# Reshaping a nanobody against a bacterial YCII-related protein

The target, a bacterial YCII-related domain-containing protein: MKYLALIYSAPDAGPQPDSPEFGPYMAVWQSITDTYTNDGVMVAGEALQPVETATSIRIRNGKTELTDGPFAETKEHLGGFYMFECDTLDDAIRYAKMIPTTEHGTVEVRPIMTFE

Our starting binder, a nanobody of 126 residues: QVQLVESGGGLVQAGDSLRLSCAASGRLSSNDLMGWFRQALGKEREFVAVIFLSSGSTYYTDSVKGRFTISRDNAKNTVYLQMNSLKPEDTAVYYCARITGSSGGGNYFHFFKFYWGQGTQVTVSS

Co-folded model of the target and the binder:
Amino acid sequence: MKYLALIYSAPDAGPQPDSPEFGPYMAVWQSITDTYTNDGVMVAGEALQPVETATSIRIRNGKTELTDGPFAETKEHLGGFYMFECDTLDDAIRYAKMIPTTEHGTVEVRPIMTFE
Amino acid sequence: QVQLVESGGGLVQAGDSLRLSCAASGRLSSNDLMGWFRQALGKEREFVAVIFLSSGSTYYTDSVKGRFTISRDNAKNTVYLQMNSLKPEDTAVYYCARITGSSGGGNYFHFFKFYWGQGTQVTVSS
Repeated sequence: MKYLALIYSAPDAGPQPDSPEFGPYMAVWQSITDTYTNDGVMVAGEALQPVETATSIRIRNGKTELTDGPFAETKEHLGGFYMFECDTLDDAIRYAKMIPTTEHGTVEVRPIMTFE
Repeated sequence: QVQLVESGGGLVQAGDSLRLSCAASGRLSSNDLMGWFRQALGKEREFVAVIFLSSGSTYYTDSVKGRFTISRDNAKNTVYLQMNSLKPEDTAVYYCARITGSSGGGNYFHFFKFYWGQGTQVTVSS
């Protein structure tokens, strides 16, 4: 079963680069990437550019509307994702709990639709 | 696609210096970081140093502060790790990393993705 882990954080949340917590924070990110690869659960994962680079598109009454920035105005912004392939939602949650962003933001885990 | 090639490892004595190089063969974003990690035998890979490509700001793990210096040469698309006053505990495979991450409009990141080189062995004998 494939699961999408959507990673959200506020712009000012998390360790700052000039703090003593930054090095260990980076090390955790590296460690989980190794774990996911070694366990064979990593299908994909990407970081997104800042929300200011987003373009939102909608069509209403035959008119295309383009807006700079993200669709939703929220305190926590989508920063990246992982796609896990594992047997259960409980397994997907276990891997998602390792993501450091859970300590200062939110990780949303959602099963991906299958057609088998 | 970016490929990373490390060089400059070797066998040295305690107190010696080495300079590691990491040449990137593809386009790097100004939002990327470049860094060095190391893995000693039987241990987990650990953070050593990182440089922000946007600002040139550098950060180090405590055990190497004052002894190691990360730098870059944009013209050569290359990152260096100058390692001075080497100790036996610095013995490891050193990996260059390209690090991509989301910056929520500021000075920090919400997600990191790592792309690794093949590694270069550094051995420091006592």

Let's begin with the site, numbering each chain sequentially rather than by an antibody scheme. The target offers a helical face bearing F22, Y25, M26, W29 and Q30, neighboring strands that carry I7, G45 to L48 and G79 to Y82, and a loop running from A10 to P17. The nanobody's CDR3 reaches all of these, while its CDR2 and framework meet the helix and the end of the loop.

The structures we'll discuss are models, so every effect on binding is a prediction. Each round makes one or more replacements in the baseline, our best design at that point.

## Round 1: Y108→P

We start in CDR3 with Y108→P, which is predicted to impair binding. The tyrosine lies along target P11, D12, A13 and Q16 and hydrogen-bonds to the A13 backbone. Proline touches A13, G14 and P15 but cannot donate that bond. Binder Y59 gains backbone partners at target P17 and D18, apparently too little compensation. We keep the starting design.

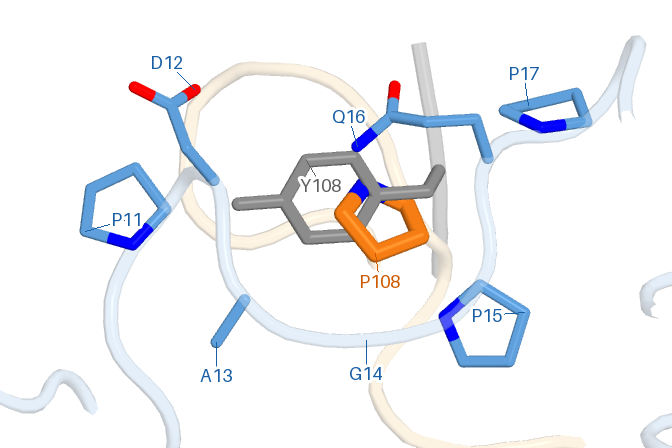
Y108→P beside target P11 to P17, with the old side chain gray, the new one orange and target residues blue. Each close-up shows one of several predicted models, with close polar atoms joined by dashes; some don't hold up in repeat predictions, and the text doesn't count them.

## Round 2: Y108→R and F111→T

With Y108→R and F111→T together, predicted affinity is lower. Arginine hydrogen-bonds to the backbone of target D12 and G14. Further along CDR3, F111 sits among target I7, W29, E46, A47 and Y82, and the small, polar threonine gives up I7, E46 and Y82. That lost packing is a plausible cause, though we can't separate the replacements. Neither is kept.

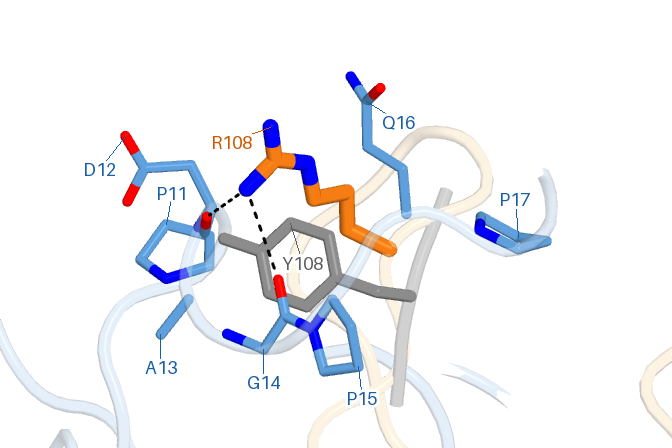
Y108→R against the target loop from P11 to P17.

## Round 3: V50→A and N107→G

Next come V50→A in CDR2 and N107→G in CDR3, a pair predicted to improve binding. Alanine still touches target M26, while glycine only grazes the P17 that asparagine rested on. In the framework, R45 gains a salt bridge with target D34 and a backbone hydrogen bond to Q30, and F47 moves from target G23 to A27. Perhaps smaller side chains let the nanobody settle differently. Both enter the baseline, and neither gets sole credit.

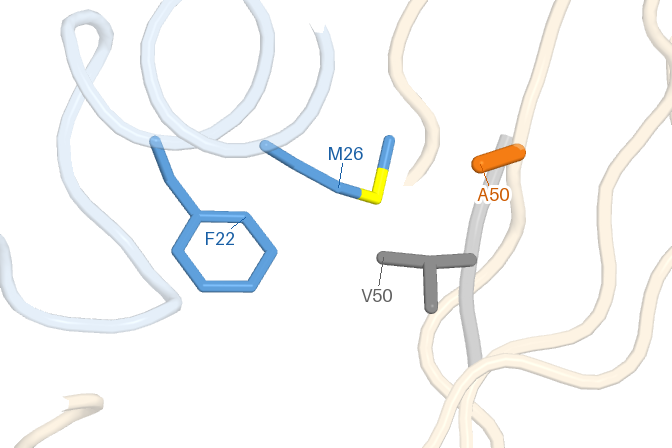
V50→A with target F22 and M26.

## Round 4: F114→Y

Predicted affinity is far lower with F114→Y. This CDR3 phenylalanine lies against M26, W29 and Q30 on the target helix. Tyrosine adds only a hydroxyl, yet the complex can no longer be modeled reliably. A snug, greasy surface may offer that hydroxyl neither room nor a partner. F114 stays.

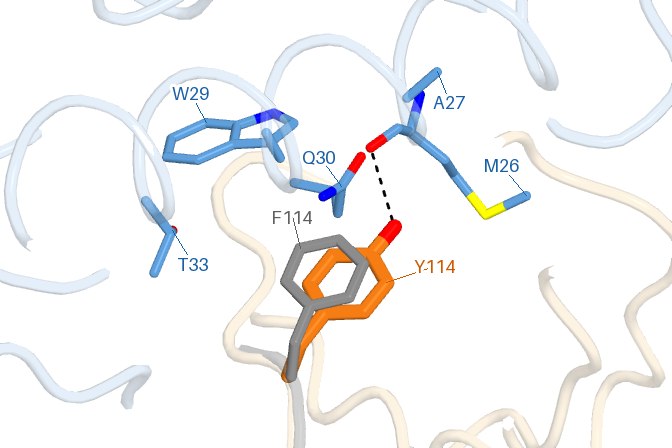
F114→Y near target M26, W29, Q30 and T33.

## Round 5: F111→L and F112→W

Combining F111→L with F112→W is predicted to impair binding severely. These neighbors normally flank target W29, with F111 toward the strands and F112 against helix residues F22, Y25 and M26. The variant has no dependable pose. Tryptophan could be too bulky, but leucine arrives with it, so the cause stays open and both are dropped.

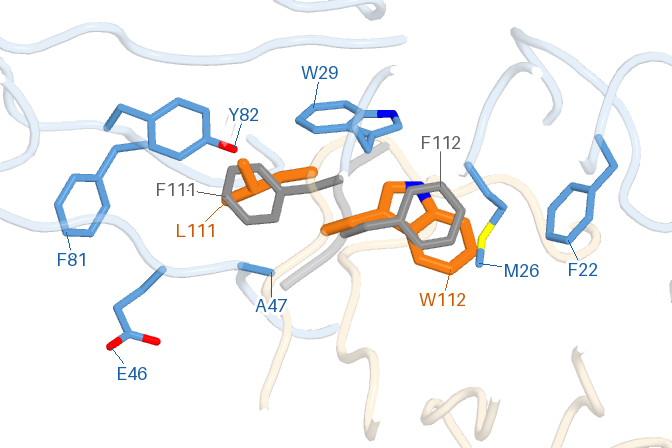
F111→L and F112→W among target F22, M26, W29, A47 and Y82.

## Round 6: F109→H

What about F109→H? Predicted affinity is much lower. In the baseline, this CDR3 ring rests on target P17 and F22, where loop meets helix. With histidine, the nanobody's placement becomes uncertain. Proline and phenylalanine make nonpolar partners, which probably suit a smaller, polar ring poorly. We retain F109.

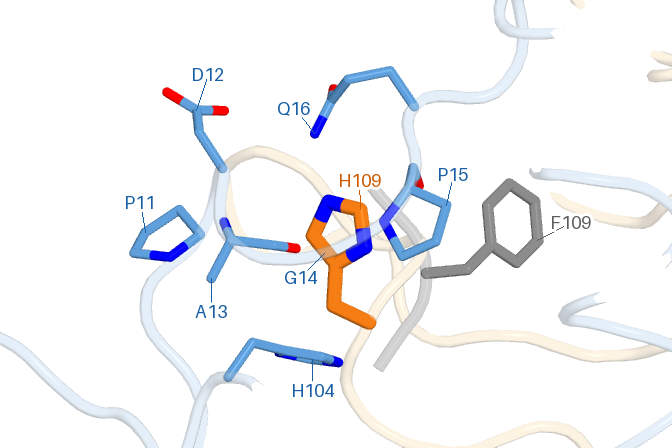
F109→H with target P11 to Q16 and H104.

## Round 7: Y108→F

Y108→F leaves predicted affinity about the same. In the current baseline, the tyrosine simply leans on target D12, without its earlier hydrogen bond. Phenylalanine touches D12, A13 and Q16. The hydroxyl seems dispensable here, but the wider contact brings no clear benefit, so the baseline stands.

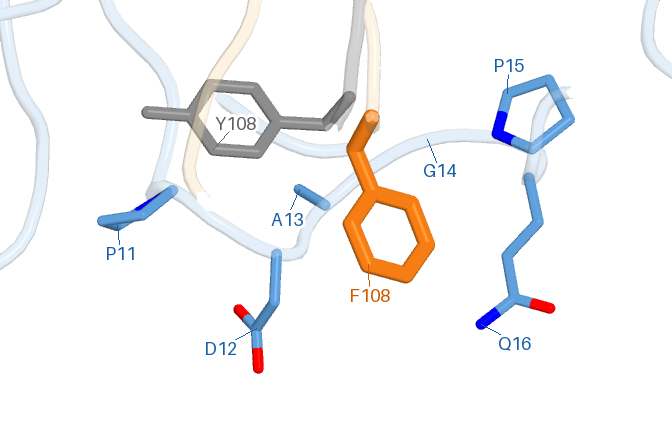
Y108→F alongside target P11 to Q16.

## Round 8: F52→Y

Over in CDR2, F52→Y is predicted to improve binding greatly. Either ring lies on target P17, a familiar pairing of aromatic and proline. No new hydrogen bond to the target appears, and the backbone of binder H110 even loses one to target T101. The contacts don't explain this gain. Y52 joins the baseline.

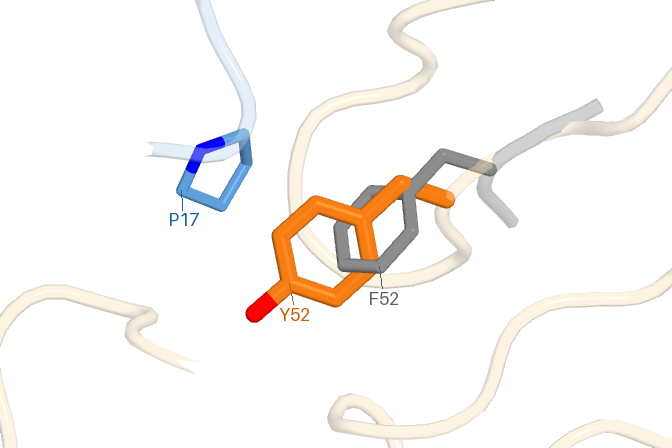
F52→Y next to target P17.

## Round 9: F109→K and F111→L

For F109→K with F111→L, predicted affinity is far lower, and no trustworthy pose emerges. Lysine puts a charge where a ring covered target P17 and F22, while leucine shrinks the side chain facing the strands. Round 6 makes us suspect position 109, though this pair can't establish it. We discard both.

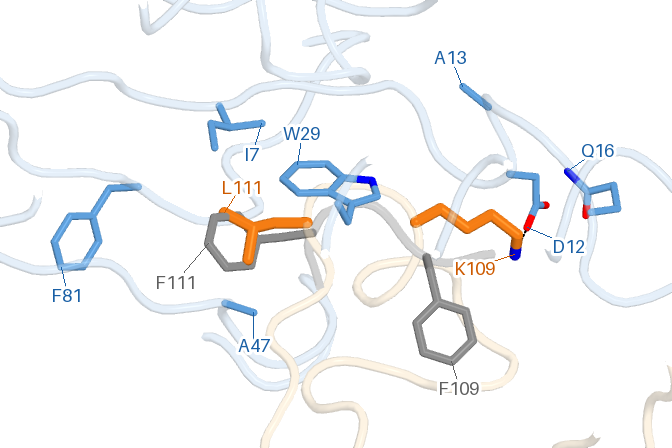
F109→K and F111→L with target I7, D12, Q16, W29, A47 and F81.

## Round 10: F111→M

On its own, F111→M makes little difference to predicted affinity. Methionine preserves the contacts with target I7, W29, E46, A47, G80 and Y82, missing only F81. A long, flexible, nonpolar chain can apparently stand in for the ring. With nothing gained, we keep phenylalanine.

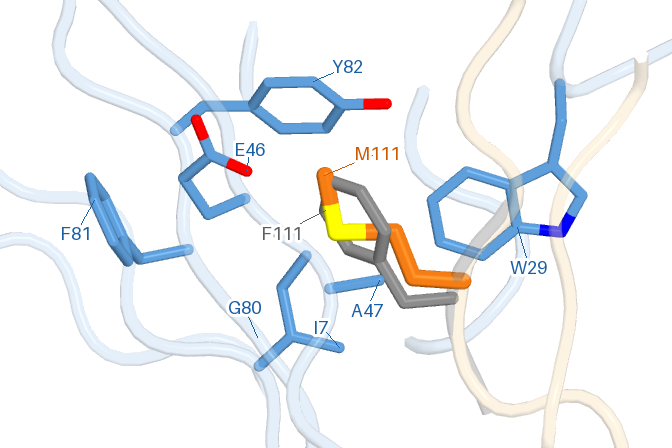
F111→M amid target I7, W29, E46, A47 and G80 to Y82.

## Round 11: F111→I

At the same position, F111→I is predicted to impair binding sharply. Isoleucine holds on to target I7, W29, A47 and G80 and picks up G79, but loses E46, F81 and Y82. It is just as greasy as methionine, so shape is the likely difference: it branches next to the backbone and has less reach. F111 remains.

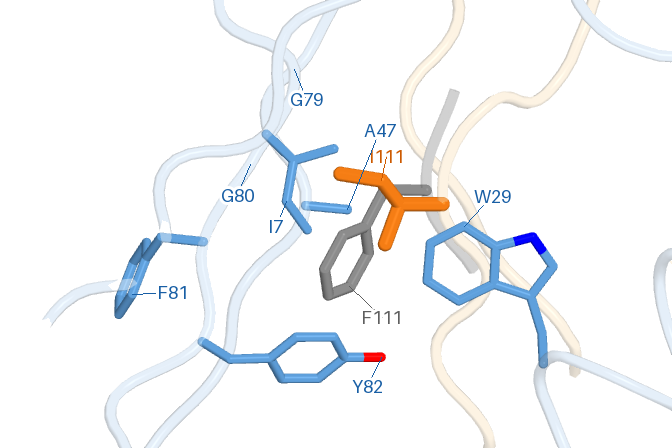
F111→I with target I7, W29, A47 and G79 to Y82.

## Round 12: I99→V and F112→Y

Predicted affinity is much lower when I99→V accompanies F112→Y. Both original CDR3 residues touch target M26, and F112 also meets F22, Y25 and W29. Valine trims one side chain while tyrosine adds a hydroxyl to the other. Either could disturb this hydrophobic patch, and without a credible pose we can't say which. Neither carries forward.

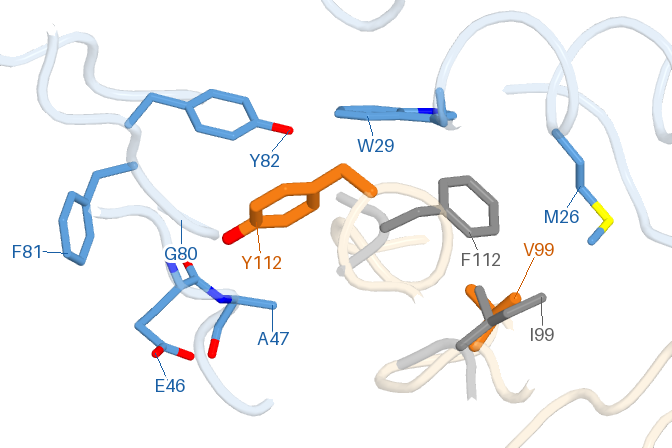
I99→V and F112→Y with target M26, W29, E46, A47 and Y82.

## Round 13: F112→A

Now take F112→A alone, which is predicted to impair binding drastically. A methyl group replaces the ring that spans target F22, Y25, M26 and W29, and the model finds no convincing arrangement. We can infer that the ring is an anchor on the helix, and it stays.

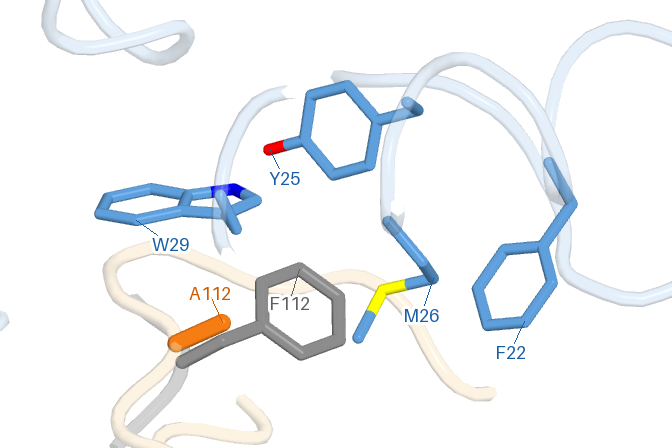
F112→A facing target F22, Y25, M26 and W29.

## Round 14: L33→F and F111→L

Pair L33→F in CDR1 with F111→L, and predicted affinity is essentially unchanged. The new ring at binder position 33 extends from target F22 to M26. Leucine loses target E46 and F81 but still reaches Y82. The pose also shifts: binder F47 and A50 leave M26, and Y108 moves to target P50 and H77. Gains may be offsetting losses. Leucine is tolerated in this company, but the baseline holds.

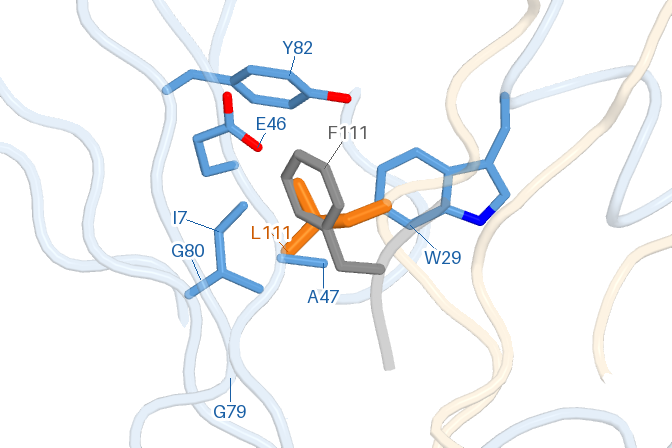
F111→L among target I7, W29, E46, A47, G80 and Y82.

## Round 15: Y108→P

We return to Y108→P, and on this baseline it is predicted to improve binding. Tyrosine now touches target D12 and Q16, with a hydrogen bond to Q16. Proline forfeits that bond and nestles against D12, A13 and Q16, while binder F109 lets go of target P17, and H110 of S9.

Why the reversal from round 1? The contacts don't settle it. Proline restricts the backbone, which might help only after the intervening replacements, including the adjacent G107, have altered the loop's preferred shape. P108 enters the baseline.

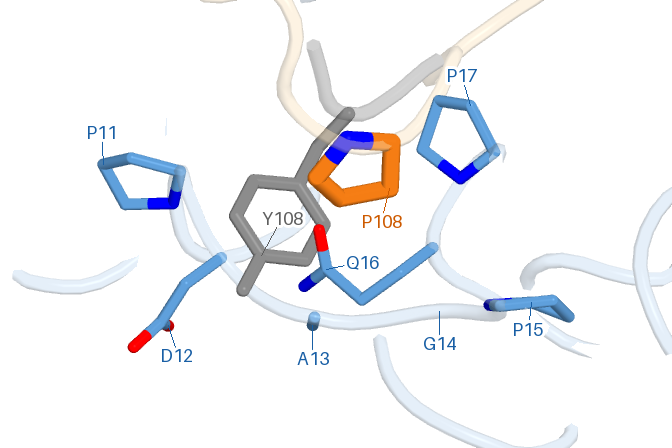
Y108→P along target P11 to P17.

## Round 16: I99→L

With I99→L, predicted affinity is far lower. Both isomers touch target M26, but the surroundings change. Binder R45 loses its salt bridge to target D34 and its hydrogen bond to Q30, and F47 slips from target A27 toward G23. Moving one branch point seems to undo the framework fit gained in round 3. We keep I99.

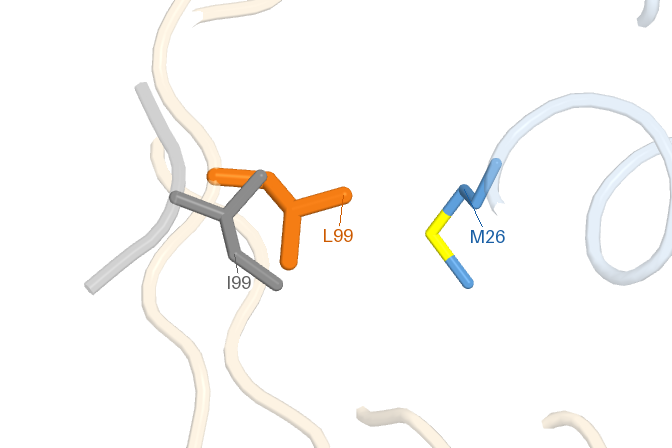
I99→L beside target M26.

## Round 17: F111→Y and F114→E

Together, F111→Y and F114→E are predicted to impair binding heavily, leaving no reliable pose. Tyrosine brings a hydroxyl into the pocket by target I7 and Y82, and glutamate puts a charge where a ring covered M26, W29 and Q30. Burying polar groups is probably costly, although we can't apportion the loss. Both are set aside.

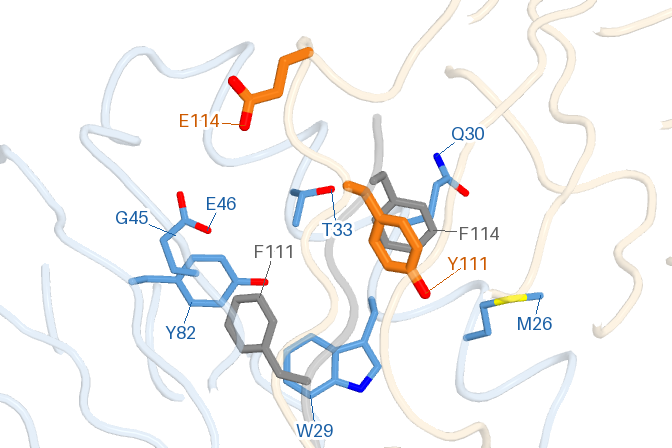
F111→Y and F114→E, laid onto the baseline's pose, with target M26, W29, Q30, E46 and Y82.

## Round 18: S102→D and F111→V

S102→D with F111→V gives lower predicted affinity. Aspartate at this CDR3 position touches target Q49 instead of G79. Valine, short and branched like isoleucine, loses target G45, E46, F81 and Y82. That echoes round 11, though aspartate's share is unknown. The baseline is unchanged.

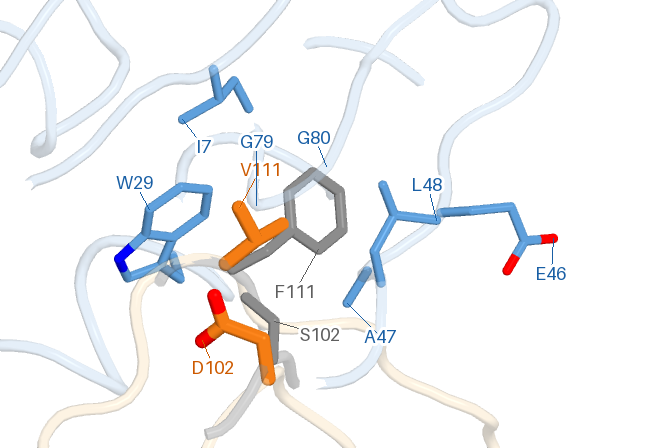
S102→D and F111→V with target I7, W29, E46 to L48, G79 and G80.

## The resulting design

Our best design carries V50→A, F52→Y, N107→G and Y108→P. Its interface is modeled with confidence, and its predicted affinity is far higher than at the start.

Its sequence: QVQLVESGGGLVQAGDSLRLSCAASGRLSSNDLMGWFRQALGKEREFVAAIYLSSGSTYYTDSVKGRFTISRDNAKNTVYLQMNSLKPEDTAVYYCARITGSSGGGGPFHFFKFYWGQGTQVTVSS

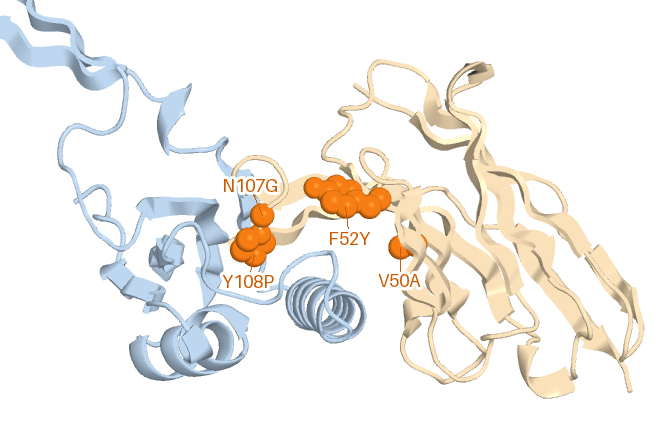
The whole final complex, with the target pale blue, the binder pale orange and side chains that differ from the start as orange spheres.

## What this target wants

The predictions favor a hydrophobic CDR3 core around target M26 and W29. Keep phenylalanine at binder positions 109, 112 and 114, and isoleucine at 99. Position 111 favors a nonpolar side chain long enough to reach target Y82, such as phenylalanine or methionine.

Around that core, the models favor tyrosine at binder position 52 against target P17, A50 and G107 as a pair, and proline at 108 once those are present. They also retain salt bridges from binder R45 to target D34 and from binder K113 to target E46, though neither is tested directly.

They disfavor threonine, valine or isoleucine at 111, polar replacements at 109 or 114, and removing the ring at 112, bearing in mind that some of these appear only in pairs. Even a replacement as mild as I99→L or F114→Y can carry a large predicted cost here.